Substitutions in a minibinder against a Campylobacter DUF882 protein

The target is a DUF882 domain-containing protein from Campylobacter, possibly a single domain of it.

Target sequence: MFKNIYFNNKELSCKCCGVNKIDDNFLALLIDIREHAKIPFIINSAYRCEEHNKAVGGAKNSKHLKGLAVDIAYKDSIELHKIIKSILDFDTLGKSRILIYKSFVHFDYDLATKEPIIKLM

Starting binder sequence: NYMAKLIKAMRKQGNSEEEIVQILLRNIRPFLAEKGILSPEEIRKIQDIARKEGAENQIKALEIMLKKLKETGAEKEFVEKKLERYENAQ

Predicted complex (target, then binder):
């Protein structure tokens, strides 16, 4: 089993039903990124079930539904920089998407992704 | 062999050979960059190769990084750090 000292099951679970279907390889990647970043990651959202995703206005094909996404809070530009740099350092294959919101970053990683992006939302 | 131990641990976790290549590609590059072993130009070259279609390009990019690990003597340190992340690693 891959060691996980950074994220508990509750914070990775759907807020409405408590189910956690995060992808194992995505979780391993997230752990690597967290360790590299050397700051705490405050997880606003990770796995979402269909009902919760709909309730929060998530896209129908959201990567949160597949357990391939996480929303990471940041308090300032220093934390934002560390989060984004650490994601990019681990994106040799170009499969990450980074969506920057006012107070959090959406990060997803999917082998089906054709082009990596960073987008201001 | 150090790398063989790590690959064996990855297989024990249920990773396919393709997944192992992808895991190594994403982990070796930041390790070498932090140690100052890769120049920015080398980093870009490796990424350009790894992002081309076809498994052979992923393998080519991996071979470049494995050669760097061996040439610089960094392979043992890389493997030992990654093995710590697996509960069954020895």
């Amino acid at each position: 089993m891959f060691k996980n000292i950074y994220f508990n099951n509750k914070e990775l679970s759907c807020k409405c039903c408590g189910v956690n279907k995060i992808d194992d390889n995505f979780l391993a990647l997230l752990i690597d990124i967290r360790e590299h970043a050397k700051i705490p990651f405050i997880i606003n959202s990770a796995y979402r079930c269909e009902e919760h995703n709909k309730a929060v206005g998530g896209a129908k094909n959201s990567k949160h539904l597949k357990g391939l996404a996480v929303d990471i809070a940041y308090k300032d530009s220093i934390e934002l920089h560390k989060i984004i740099k650490s994601i990019l350092d681990f994106d040799t294959l170009g499969k990450s998407r980074i969506l920057i919101y006012k107070s959090f970053v959406h990060f997803d990683y999917d082998l089906a992704t054709k082009e990596p992006i960073i987008k201001l939302m | 062999n150090y790398m063989a131990k790590l690959i064996k641990a990855m297989r024990k976790q249920g990773n396919s050979e393709e997944e192992i290549v992808q895991i190594l590609l994403r982990n070796i590059r930041p390790f070498l960059a932090e140690k100052g072993i890769l120049s920015p130009e080398e980093i870009r070259k490796i990424q350009d190769i790894a992002r081309k279609e076809g498994a052979e390009n992923q393998i080519k990019a991996l071979e470049i990084m494995l050669k760097k690990l061996k040439e610089t003597g960094a392979e043992k340190e890389f493997v030992e750090k990654k093995l710590e992340r697996y509960e069954n690693a020895q």

Every structure and every effect on binding described here is computed, not measured.

What happens if the binder receives Q22->L + R51->K? The pair is predicted to diminish binding sharply, and no reliable pose emerges. In the starting binder, Q22 in helix 2 rests against target L93 and L111. R51 in helix 3 hydrogen-bonds to the backbone of target D91 and T92 and lies along L93 and G94. Lysine keeps the charge but lacks arginine's broad hydrogen-bonding group, which may matter here, though the leucine could equally be responsible.

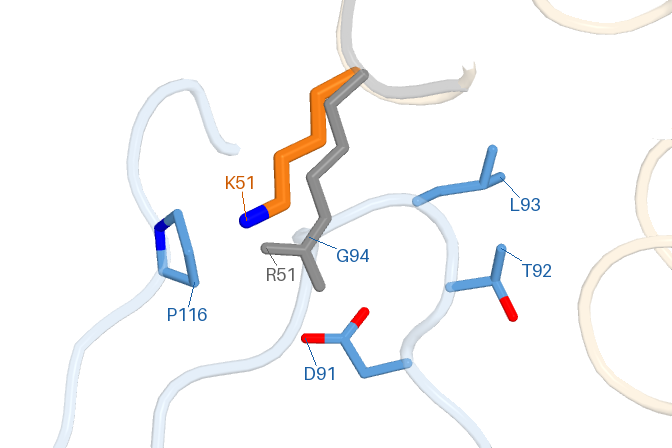
R51->K beside target D91, T92, L93 and G94, with the old side chain gray, the new one orange and target residues blue. Throughout, dashed lines are the polar contacts of just the one model drawn; the text counts only contacts that most of the models share.

How does the starting binder fare with R26->M + E34->N + E87->Q? It underperforms badly in silico and cannot be placed with confidence. Binder R26 and E34, both in helix 2, meet target L29 and H36 respectively, the latter with a hydrogen bond. E87, in the binder's tail, pairs backbone to backbone with target M1 and touches K3. Three charges vanish together, so their effects cannot be separated.

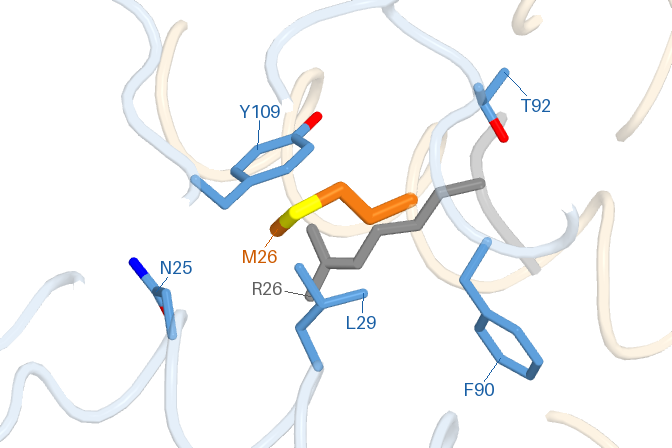
R26->M near target N25, L29 and F90.

What about R51->W on its own? This is predicted to diminish binding greatly. The tryptophan still covers target L93 and G94, reaches P116 and hydrogen-bonds to the L93 backbone, but arginine's bonds to D91 and T92 are gone. Binder Q47 picks up a bond to the D91 backbone, while binder R29 stops leaning on target D89. The inference is that this loop favors arginine's several hydrogen-bond donors over extra aromatic surface.

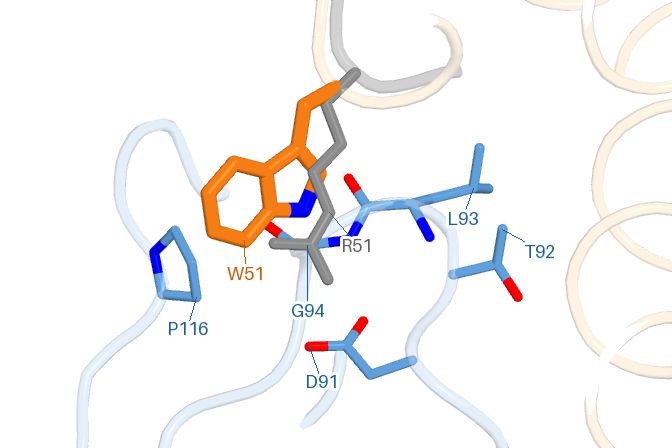
R51->W with target D91, T92, L93, G94 and P116.

Where does L25->E + R85->Y + E87->P lead? It leads to a steep drop in silico, with no dependable pose. Binder L25, in helix 2, sits against target L93 and bonds through its backbone to T92. R85, in helix 5, forms salt bridges with target D32 and E35, rests on F2 and pairs with the K3 backbone. Glutamate brings charge to a greasy contact, tyrosine cannot form salt bridges, and proline has no backbone NH to offer target M1. Any of these could be costly.

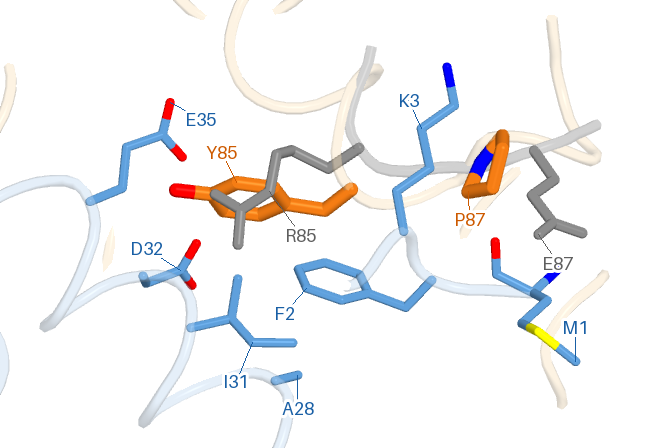
R85->Y + E87->P laid onto the earlier pose, near target M1, F2, K3, D32 and E35.

What does Q13->M + K82->R do? It outperforms the starting binder in silico and becomes the working design. In helix 1, M13 touches target M1 as the glutamine did, now with a nonpolar side chain. In helix 5, R82 keeps the lysine's salt bridge with target D32 and adds contact with F2. Arginine's flat, charged end suits an acid beside an aromatic ring, although this trial cannot divide the credit between the two substitutions.

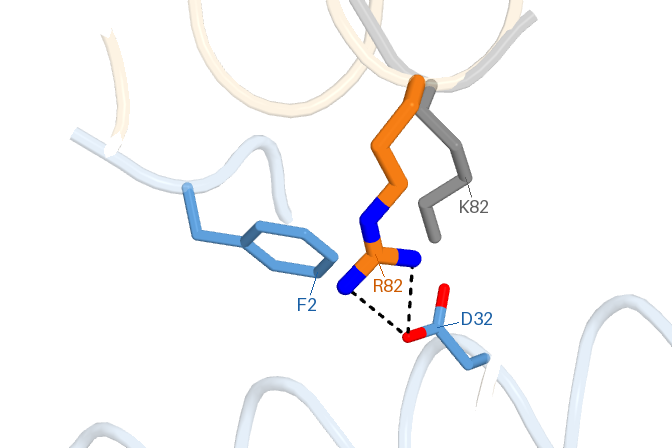
K82->R with target F2 and D32.

How does the working design respond to N15->M + L25->A? The combination is predicted to diminish binding severely, leaving the pose uncertain. Binder N15, in a loop, only grazes target N25, whereas binder L25 lies against target L93. Alanine could still make the backbone bond to T92 but offers much less nonpolar surface. That reading also fits the earlier glutamate, though neither was tested alone.

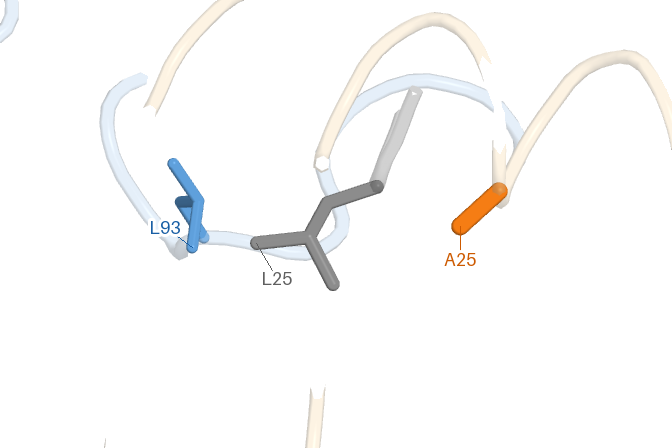
L25->A beside target L93.

And what of N15->S + R29->G? This pair is predicted to boost binding and is carried forward. Binder R29, in helix 2, had hydrogen-bonded to the backbone of target L88 and D89 and to T92, while resting against D89 and T92. Neither G29 nor S15 makes a lasting contact, so the contacts do not explain the gain. A well-connected side chain can evidently be dispensable in the prediction.

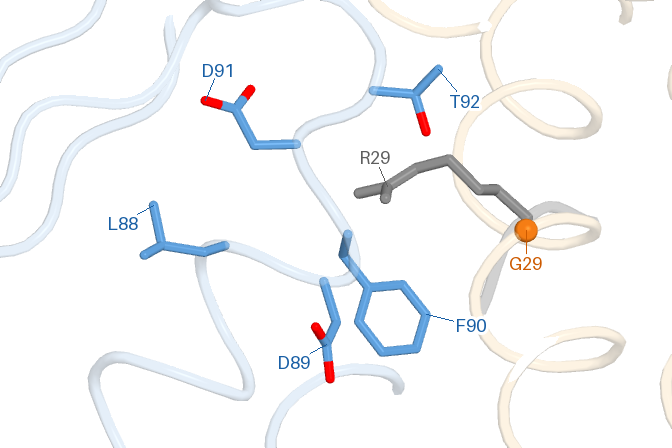
R29->G near target L88, D89, F90 and T92.

What follows from E34->M alone? The variant falls far behind the working design in silico, and its pose shifts. Glutamate had hydrogen-bonded to target H36, and methionine keeps no regular contact. Binder Q22 leaves target L93, L25 loses its backbone bond to T92, and N27 leaves F90. New contacts form from binder L25 to target L93, R26 to N25 and Q47 to the D91 backbone. The glutamate may help set the binder's position, a role that a nonpolar side chain would fill poorly.

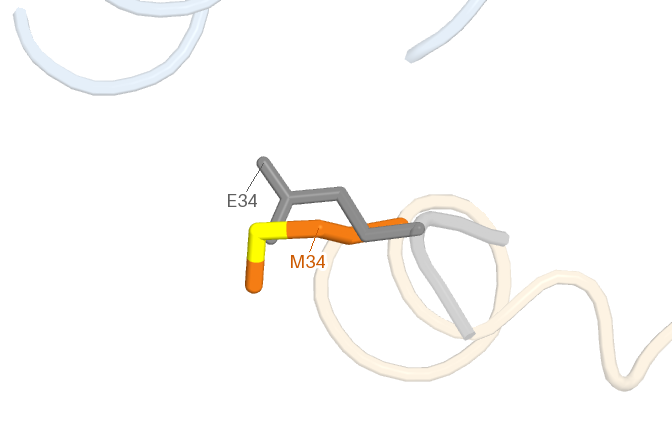
E34->M with the old binder laid onto the new pose and no target residue close enough to draw.

Does A50->G make a difference? It is predicted to diminish binding drastically, and no trustworthy pose remains. Binder A50, in helix 3, only brushes target T92 and L93, so little direct contact is at stake. Glycine tends to loosen helices, and it may unsettle the support for neighboring R51 or leave a gap where the methyl group fitted.

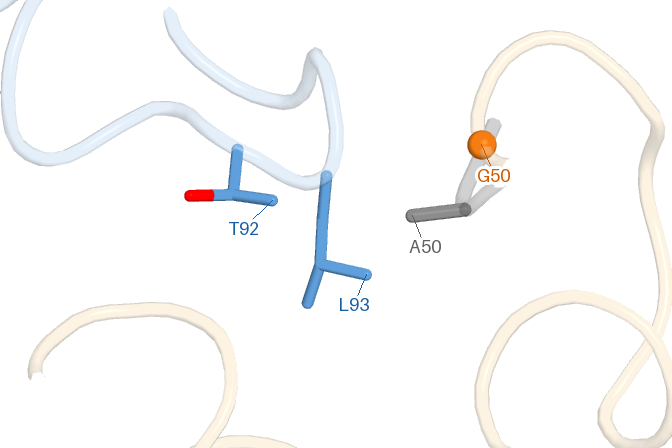
A50->G laid onto the earlier pose, beside target T92 and L93.

What is the effect of Q22->H + R82->S? In silico it underperforms by a wide margin, without a convincing pose. Serine is uncharged and too short to reproduce the contacts of binder R82 with target D32 and F2. Histidine puts a rigid ring where flexible Q22 fitted against target L93 and L111. Either change could account for the loss.

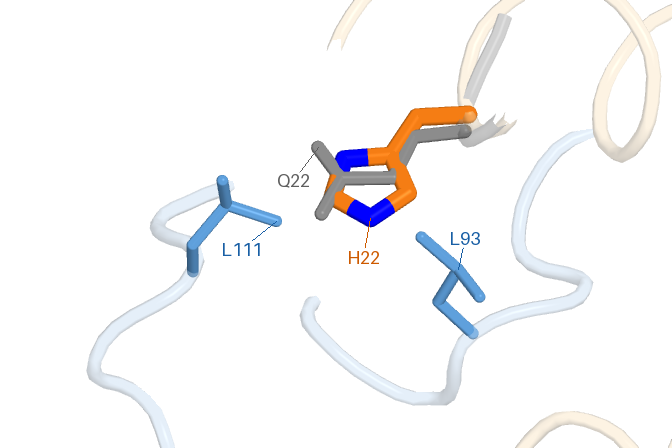
Q22->H beside target L93 and L111.

What might I37->L do? It outperforms the working design in silico and is kept. This binder loop position has no persistent contact with the target as either isomer. Elsewhere, binder L25 trades its backbone bond to target T92 for simple contact with that residue, and P30 comes off target D89. Those changes offer no clear explanation, so the benefit is presumably indirect, perhaps through the binder's own packing.

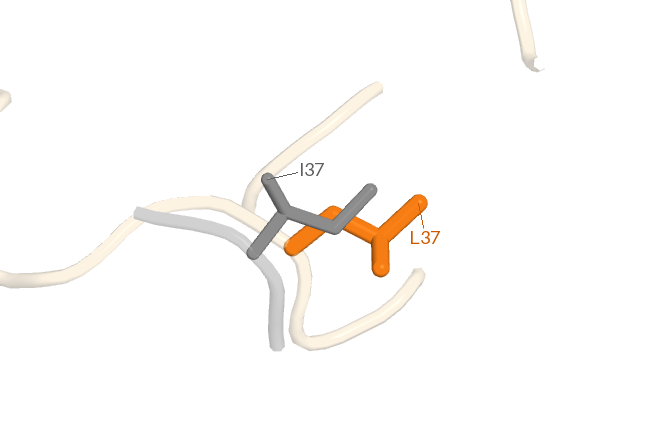
I37->L, with no target residue close enough to draw.

How does R26->F + Q47->N + R51->Y compare? Predicted binding is much diminished, and the binder has no well-defined placement. Binder R26 had lain against target L29, and Q47, in helix 3, against T92, which the shorter asparagine may struggle to reach. Tyrosine, like tryptophan, is unlikely to reproduce the bonds from R51 to the target's D91 and T92 backbone. That agrees with the earlier substitutions at 51 without isolating the cause.

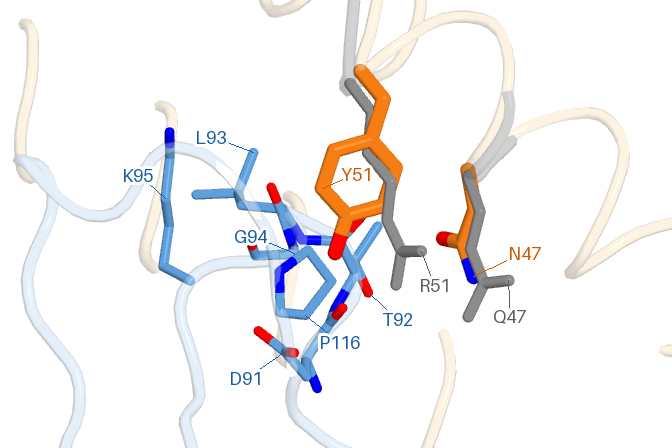
R51->Y + Q47->N laid onto the earlier pose, near target D91, T92, L93 and G94.

What comes of P30->M + R85->M? The pair underperforms heavily in silico and yields no credible pose. Binder P30, in helix 2, sets its compact ring against target F90, and methionine changes both that shape and the backbone's freedom. At 85, methionine might still cover target F2, but it has no charge for D32 and E35. The missing salt bridges are a plausible contributor.

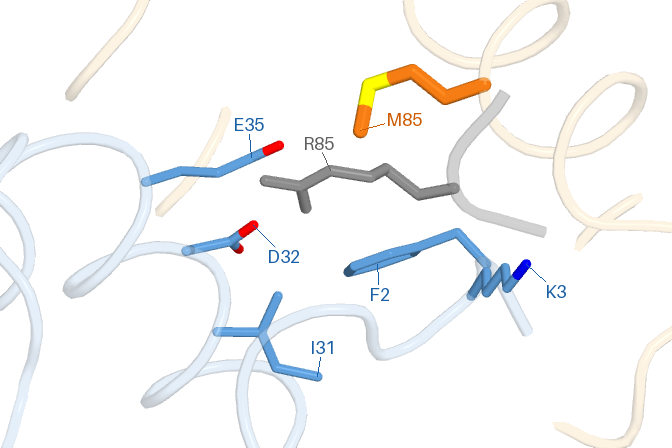
R85->M with target F2, K3, D32 and E35.

What if the substitutions are A50->L + R82->I? They are predicted to diminish binding strongly, with the pose unresolved. Isoleucine cannot keep the salt bridge from binder R82 to target D32, just as serine could not. Leucine at 50 may crowd target T92 and L93. Together with the glycine result, this suggests that alanine is about the size that fits, though the change at 82 clouds the comparison.

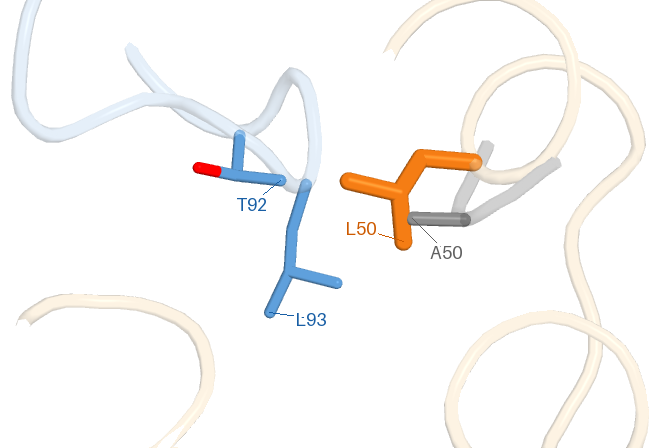
A50->L laid onto the earlier pose, beside target T92 and L93.

How does the complex respond to R26->W + R85->Q + N88->T? The variant does far worse in silico and adopts a different pose. Binder W26 lies against target I5 and Y6, whereas the arginine met L29. Q85 retains none of the hold that R85 had on target F2, K3, D32 and E35, and binder T88 loses the asparagine's faint contact with K3. The tryptophan's new partners thus belong to another arrangement, possibly reached because the salt bridges are gone.

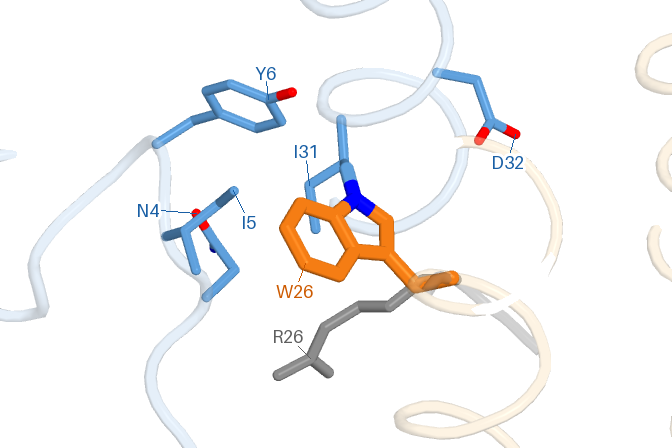
R26->W with the old binder laid onto the new pose, near target N4, I5 and Y6.

What should we expect from Y2->L + A55->Y + E87->K? The result is a large predicted loss of binding, with no secure pose. Binder Y2 in helix 1 and A55 in helix 4 have no stable contact with the target, and E87 now only skims target M1. Direct contacts explain little. The size changes might disturb the binder's fold, or the new lysine might be repelled near target K3.

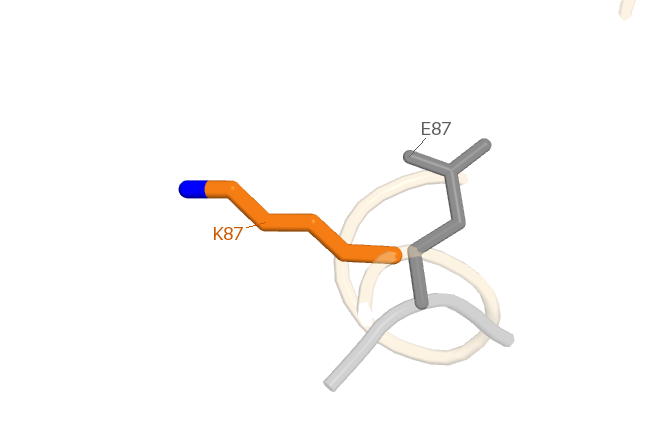
E87->K laid onto the earlier pose, with no target residue close enough to draw.

How about M13->L + R85->W? It underperforms markedly in silico, and its placement is unreliable. Leucine keeps binder position 13 nonpolar beside target M1, a fairly mild exchange. Tryptophan could in principle lie against target F2, but it is bulky and offers D32 and E35 no positive charge. Position 85 is the likelier cause, although it has not changed alone.

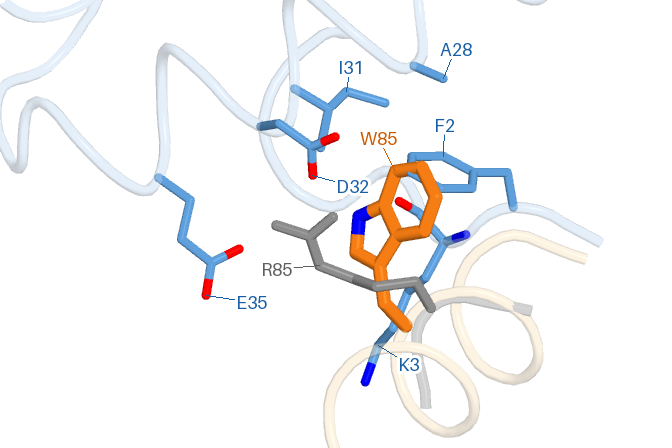
R85->W laid onto the earlier pose, near target F2, K3, D32 and E35.

What does R26->Y + E84->L + R85->E bring? It is predicted to diminish binding greatly, and no pose can be trusted. Tyrosine replaces the binder arginine that met target L29, and leucine removes an acid in helix 5 that lightly touched target K3. Glutamate at 85 would face target D32 and E35 with a like charge. Repulsion there would fit the pattern so far, in which every variant lacking the positive charge at 85 does poorly.

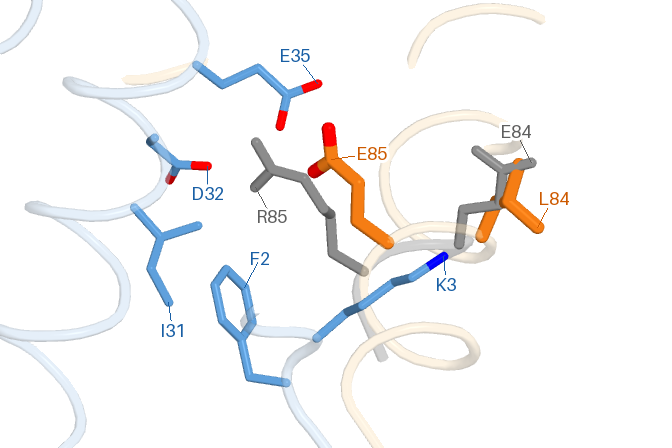
R85->E + E84->L laid onto the earlier pose, near target K3, D32 and E35.

What happens with G29->K + E84->D + N88->Y? This set is predicted to boost binding and becomes the working design. Where glycine made no contact, binder K29 hydrogen-bonds to the backbone of target D89 and rests on T92. D84 turns the glutamate's marginal touch on target K3 into a salt bridge and a backbone hydrogen bond, while Y88 makes no sustained contact. Binder L25 again bonds to target T92 in place of simple contact, P30 returns to D89, and E87 pairs with the M1 backbone. The new polar contacts plausibly help, but no single substitution can claim the gain.

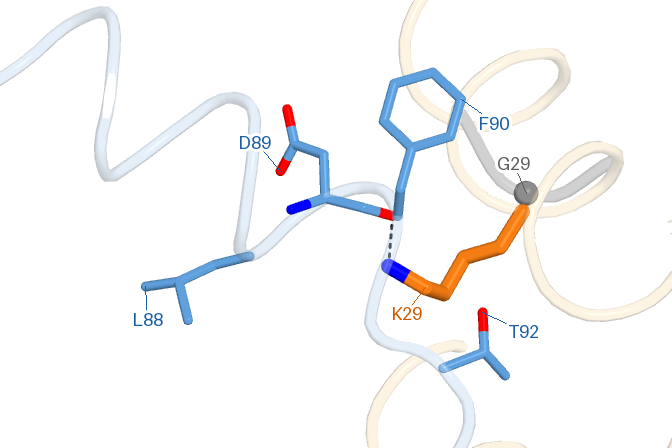
G29->K with target L88, D89, F90 and T92.

That working design is the best overall, and it far outperforms the starting binder in silico, with a confidently predicted interface. Relative to the start, it carries Q13->M + N15->S + R29->K + I37->L + K82->R + E84->D + N88->Y.

Final binder sequence: NYMAKLIKAMRKMGSSEEEIVQILLRNIKPFLAEKGLLSPEEIRKIQDIARKEGAENQIKALEIMLKKLKETGAEKEFVEKRLDRYEYAQ

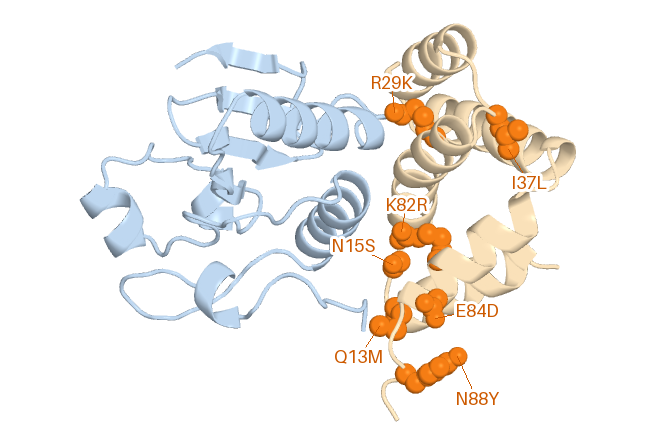
The whole final complex, with the target pale blue, the binder pale orange and side chains that differ from the start as orange spheres.

So what does this target want from a binder? Along target L88 to G94, the predictions favor hydrogen-bond donors for the backbone, with close packing around them. Binder R51 has the clearest support, joined by Q22 and Q58 against target L93, L25 and Q47 at T92, and N27 and P30 against F90. Position 29 is more forgiving, since glycine and lysine both appear in improved designs. Nearby, the favored binder keeps R26 against target L29 and has E19 hydrogen-bonded to target N25.

At target M1 to K3 and the acids D32 and E35, the predictions favor complementary charge. That means arginines at binder 82 and 85 for the acids and F2, an aspartate at 84 for K3, and a backbone at 85 and 87 free to pair with the target's. Binder M13 and Y86 add contact with M1 and F2. Much of this evidence comes from combined substitutions.

Single substitutions support leucine at binder 37 and argue against tryptophan at 51, glycine at 50 and methionine at 34, even though E34 is not among the final contacts. Less directly, the predictions disfavor removing the positive charge at 82 or 85, shrinking or charging L25, enlarging A50, and replacing Q22 or R26.